Target, a DUF2795 domain-containing protein from Robbsia: MATGFHADGQGKPDSMSANLQAALATVSFPANKDRVMDAARESGVSNDVLIALDGLPETDYADADALLHALG
Starting antibody Fv, heavy and light variable domains: VH: QVQLQQPGAELVKPGASVKLSCKASGYTFTRDFIHWVKQRPGRGLEWIGRILPLIDYIKYNEKFKSKATLTVDKPSSTAYMQLSSLTSEDSAVYYCARETNDGGVKEFYWGQGTTLTVSS VL: QAVVTQESALTTSPGETVTLTCRSSTGAVTTSNHVNWVQEKPDHLFTGLIGGTSNRMPGVPARFSGSLIGDKAALTITGAQTEDEAIYFCALYINSLWVFGGGTKLTVL

Residues are numbered sequentially along each chain. All structures and binding effects described here were computed; none was measured in a laboratory.

The site on the target consists of helical residues from D34 to D54 with a short loop, G44 to S46, between them. It mixes acidic residues (D34, D38, E42, D48, D54), one prominent base (R41), hydrophobic side chains (M37, L50, I51) and the polar N47. In the starting model, heavy-chain R31 formed a salt bridge with target D48, and heavy K59 formed one with target D38. Heavy F33 packed against target R41, N47 and L50, while heavy L54 and I55 covered target I51. Target R41 was surrounded: heavy E99 paired with it, light Y93 hydrogen-bonded to it, and heavy R50 and K106 lay close by with the same positive charge. Heavy N101 reached the loop at V45, and light S96 bonded to E42.

The first trial made the heavy-chain substitution R50K, in CDR-H2. It is predicted to bind worse than the starting design, which remained the running best. R50 had packed along target R41 despite the like charge. With lysine the model gave no dependable placement, so no new contacts can be read. Since the charge was unchanged, the loss may reflect lysine's lack of arginine's broad, flat end group.

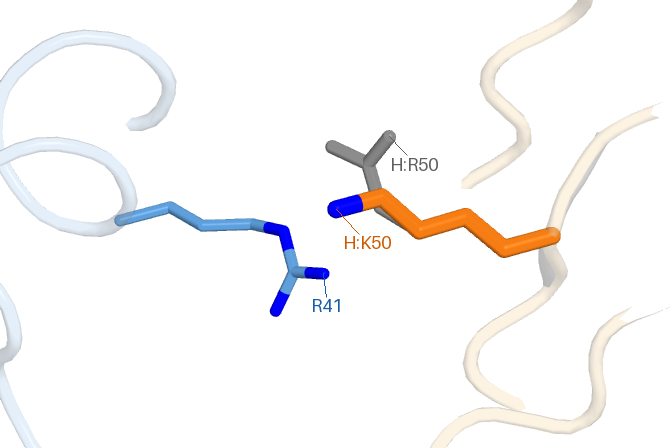
Heavy-chain R50K beside target R41, with the old side chain gray, the new one orange and the target residue blue, the variant being laid onto the earlier pose. Throughout, dashed lines are the polar contacts of just the one model drawn; only those that persist from model to model count as bonds in the text.

The second trial made the heavy-chain substitution Y57D, also in CDR-H2. This variant is predicted to bind better, and it became the running best. Y57 had packed on target M37 and hydrogen-bonded to D38; D57 instead formed a salt bridge with target R41. The antibody shifted in the model, and heavy E99 exchanged its own salt bridge with R41 for a backbone hydrogen bond to N47. Heavy D32 also gained a bond to N47, and N101 one to the backbone of G44. A plausible reason for the gain is that an acid suits a position within reach of R41.

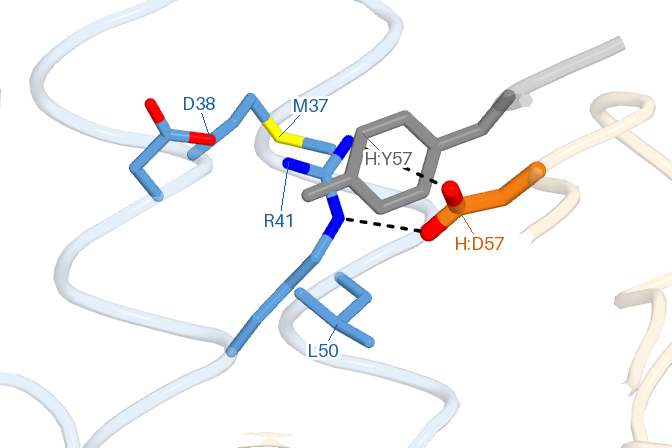
Heavy-chain Y57D with target M37, D38, R41 and L50.

Trial three tested heavy-chain D102N, in CDR-H3. It is predicted to bind worse, and the running best was kept. Neither D102 nor N102 had a lasting contact with the target. The differences lay elsewhere: heavy E99 lost its backbone bond to N47, and light S96 lost its bonds to E42. The contacts do not show how a change at 102 would cause those losses.

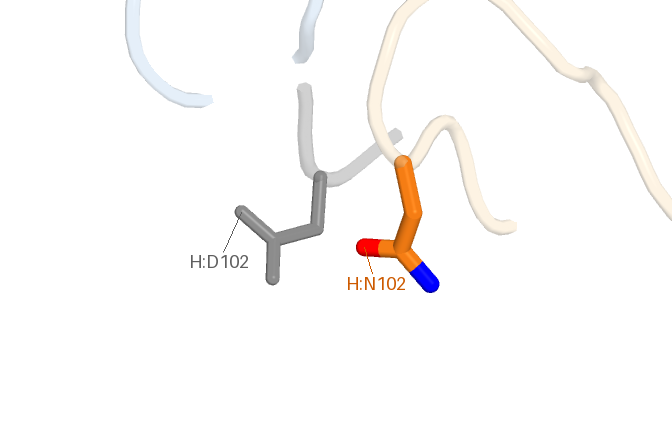
Heavy-chain D102N, with no target residue close enough to be drawn.

In trial four the substitution was heavy-chain I55Y, in CDR-H2. It is predicted to bind much worse, so the running best stood. I55 had been packing against target D54, close to I51. No reliable placement emerged for Y55, and its contacts are therefore unknown. Tyrosine is considerably larger than isoleucine, and there may be no room for it here.

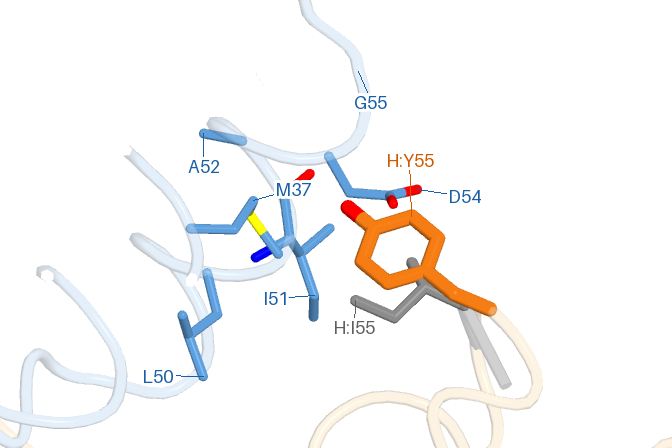
Heavy-chain I55Y, laid onto the earlier pose, with target M37, L50, I51, A52, D54 and G55.

Trial five turned to heavy-chain N101H, in CDR-H3. The variant is predicted to bind worse and was not carried forward. The N101 side chain had hydrogen-bonded to the backbone of target G44 and V45 and rested on S46. The model was not sure enough of H101 to show what replaced those contacts. Histidine is polar too, so its bulkier ring may be what fits poorly.

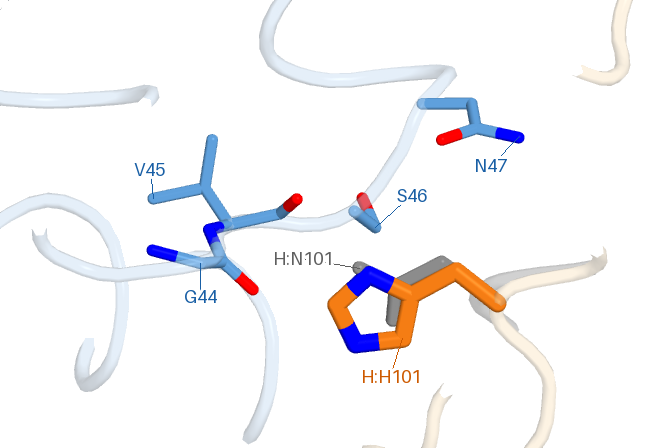
Heavy-chain N101H with target G44, V45, S46 and N47.

The same position was tested again in trial six, as heavy-chain N101L. It is predicted to bind much worse, and the running best did not change. Again the new side chain had no trustworthy placement. Leucine is close to asparagine in size but cannot form hydrogen bonds through its side chain, so the bonds to the loop backbone would be lost, which probably accounts for much of the drop.

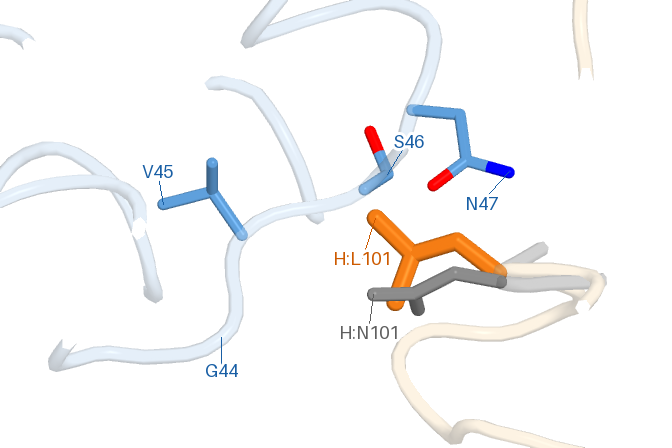
Heavy-chain N101L, laid onto the earlier pose, with target G44, V45, S46 and N47.

Trial seven moved to the light chain with Y93T, in CDR-L3. It is predicted to bind worse; the running best stayed in place. The Y93 side chain had hydrogen-bonded to the backbone of target R41, whereas T93 made no lasting contact. Heavy E99, heavy K106 and light S96 also lost contacts, with N47, G44 and E42 respectively. Threonine is much smaller and is probably too short to reach the target from here.

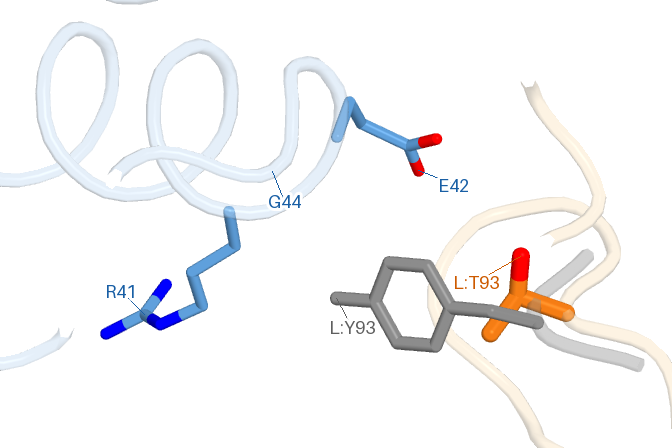
Light-chain Y93T with target R41, E42 and G44.

Trial eight made the heavy-chain substitution K106F, in CDR-H3. It is predicted to bind much better and became the running best. Both K106 and F106 packed on target G44, so the larger change was in the surroundings. The antibody shifted, heavy F33 packed on target R41 again, and heavy E99 and K59 regained their salt bridges with R41 and D38. In exchange, D57 lost its salt bridge with R41, E99 its backbone bond to N47, and N101 its packing on S46. One likely benefit is the removal of a positive charge from the neighborhood of R41.

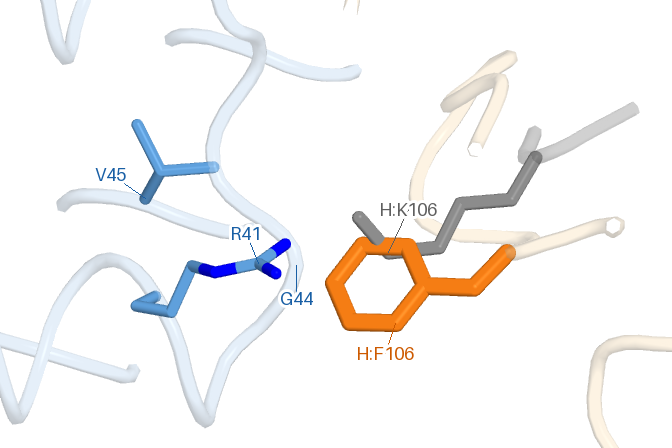
Heavy-chain K106F with target R41, G44 and V45.

Trial nine returned to heavy position 101 with N101D. It is predicted to bind much worse, and the running best was retained. N101 had been bonding to the backbone of target G44 and V45; D101 bonded to the backbone of N47 instead and packed on S46. Aspartate is nearly the same size as asparagine, so its negative charge is the likelier problem.

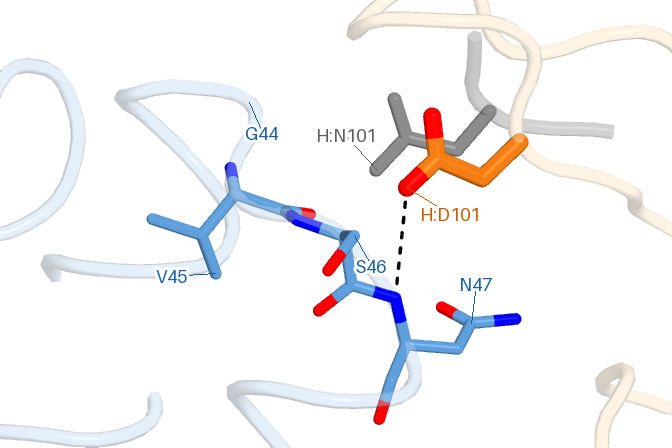
Heavy-chain N101D with target G44, V45, S46 and N47.

Trial ten was heavy-chain F33R, in CDR-H1. This one, too, is predicted to bind much worse and was not kept. F33 had packed across target R41, N47 and L50. The placement of R33 was too uncertain to interpret, but the substitution trades an uncharged aromatic ring for a positive charge beside R41, where repulsion would be expected.

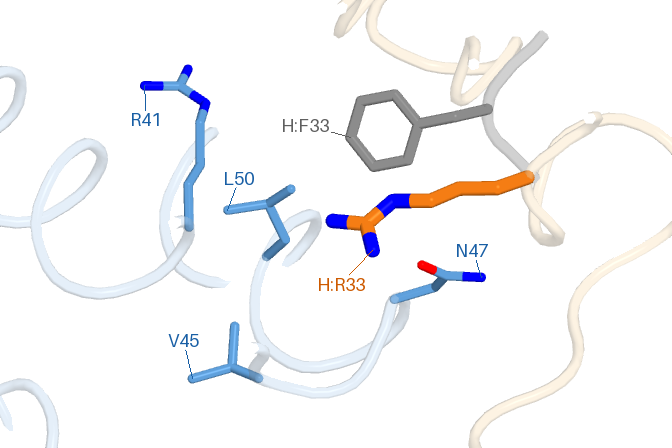
Heavy-chain F33R with target R41, V45, N47 and L50.

Trial eleven tried heavy-chain N101Q. It is predicted to bind much worse, leaving the running best as it was. Yet Q101 kept the hydrogen bonds to the backbone of target G44 and V45 and also packed on G44, while light Y93 gained a bond to R41. The one listed loss was the packing of heavy F106 on G44. Glutamine's longer side chain may crowd F106, though the contacts do not fully explain so large a drop.

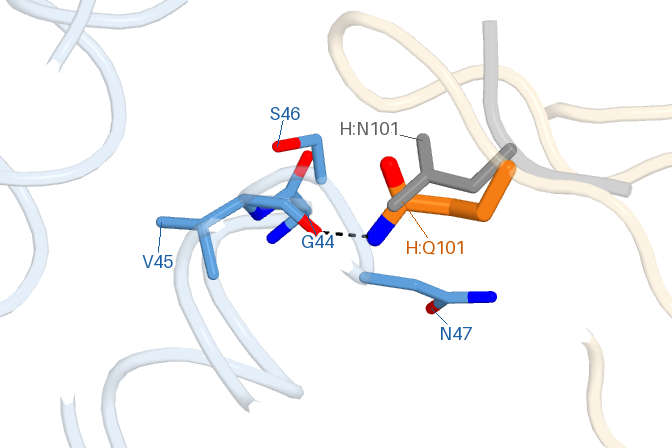
Heavy-chain N101Q with target G44, V45, S46 and N47.

Trial twelve was heavy-chain D32G, in CDR-H1. It is predicted to bind much worse, and the running best was unchanged. D32 had hydrogen-bonded to target N47. The variant was modelled in a different pose altogether, with G32 only grazing target G72. Glycine has no side chain with which to replace the bond to N47, and that anchor may help to hold the antibody in place.

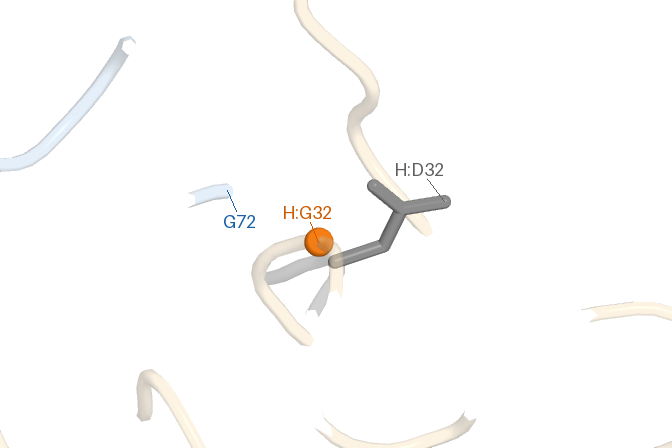
Heavy-chain D32G near target G72, with the old binder laid onto the new pose.

In trial thirteen the light chain received S96R, in CDR-L3. The variant is predicted to bind much worse and was set aside. S96 had by then only skimmed target D38. R96 formed salt bridges with target D34, D54 and E58 and packed on M37, though it also came close to the like-charged K33. The antibody shifted, and the heavy chain lost the R31 salt bridge with D48, the D32 bond to N47 and the F33 packing on R41. The large side chain may have gained its contacts by displacing these.

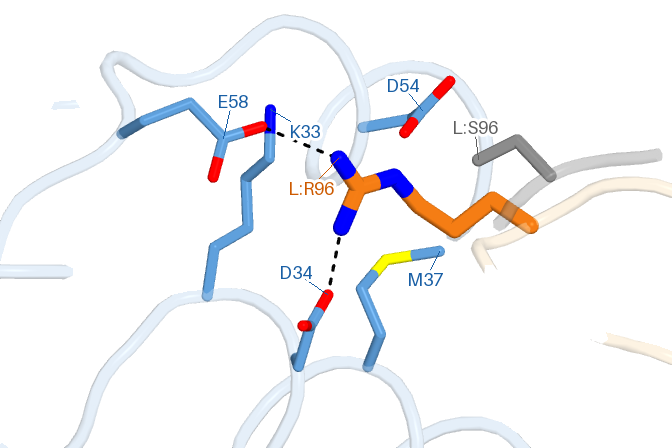
Light-chain S96R with target K33, D34, M37, D54 and E58, with the old binder laid onto the new pose.

Trial fourteen revisited heavy position 57 with D57W. It is predicted to bind better and became the running best. After the shift that came with F106, D57 had done little more than brush target M37. W57 packed on M37, D38, R41 and L50 and hydrogen-bonded to D34. Heavy K59 added a salt bridge with D34, and light Y93 a bond to R41. Tryptophan's large aromatic surface probably suits this mixed patch better than a small acid left without a partner.

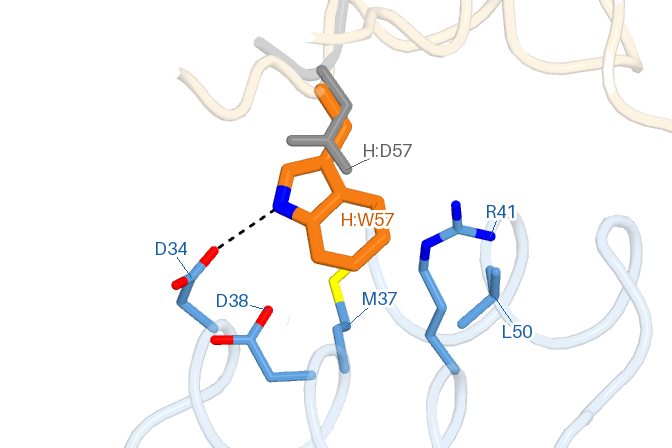
Heavy-chain D57W with target D34, M37, D38, R41 and L50.

Trial fifteen made the heavy-chain substitution G103A, in CDR-H3. It is predicted to bind about as well as the running best, which was therefore kept. G103 had no lasting contact with the target, and A103 came only marginally near G44. Adding one methyl group here appears to matter little.

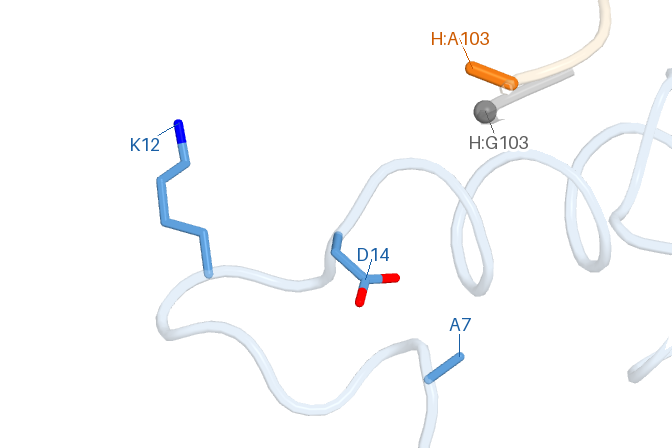
Heavy-chain G103A with target A7, K12 and D14.

The overall best is thus the design from trial fourteen, which differs from the start by heavy Y57W and K106F. It is predicted to bind much better than the starting antibody.

Final design, heavy and light variable domains: VH: QVQLQQPGAELVKPGASVKLSCKASGYTFTRDFIHWVKQRPGRGLEWIGRILPLIDWIKYNEKFKSKATLTVDKPSSTAYMQLSSLTSEDSAVYYCARETNDGGVFEFYWGQGTTLTVSS VL: QAVVTQESALTTSPGETVTLTCRSSTGAVTTSNHVNWVQEKPDHLFTGLIGGTSNRMPGVPARFSGSLIGDKAALTITGAQTEDEAIYFCALYINSLWVFGGGTKLTVL

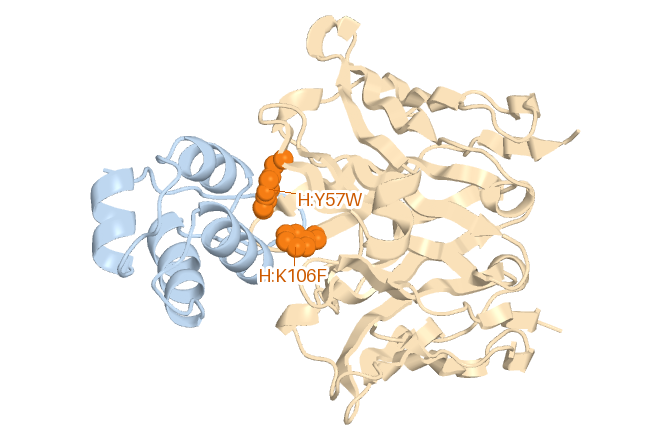
The whole final complex, with the target pale blue, the antibody pale orange and the side chains that differ from the start shown as orange spheres.

Taken together, the predictions favor a binder that surrounds target R41 with aromatic and acidic side chains. In the final model heavy F33, W57 and F106 and light Y93 all pack on it, and heavy E99 pairs with its charge. They favor phenylalanine over lysine at heavy 106, and disfavor arginine at heavy 33 and threonine at light 93. Positive charge near R41 is not always harmful, however, since arginine was preferred to lysine at heavy 50.

At heavy 57 the preference depended on context: aspartate over tyrosine in the original pose, then tryptophan over aspartate once F106 was present. Tryptophan was never tested without F106. Against the G44 to V45 loop, heavy 101 favors asparagine; histidine, leucine, aspartate and glutamine were all predicted to be worse, so both polarity and exact size seem to count. Heavy 32 favors an aspartate that can bond to N47, and heavy 55 a compact hydrophobic residue near I51 and D54 rather than tyrosine. At light 96, small serine is favored over arginine, even though arginine found acidic partners.

Heavy R31 and K59 match the acids D48, D34 and D38, but neither was varied, so their importance is inferred from contacts alone. Away from direct contact, heavy 102 favors aspartate over asparagine for reasons the model leaves unclear, while heavy 103 tolerates alanine. What the predictions warn against most is bulk, or a new charge, that disturbs the heavy chain's hold on R41, the loop and N47.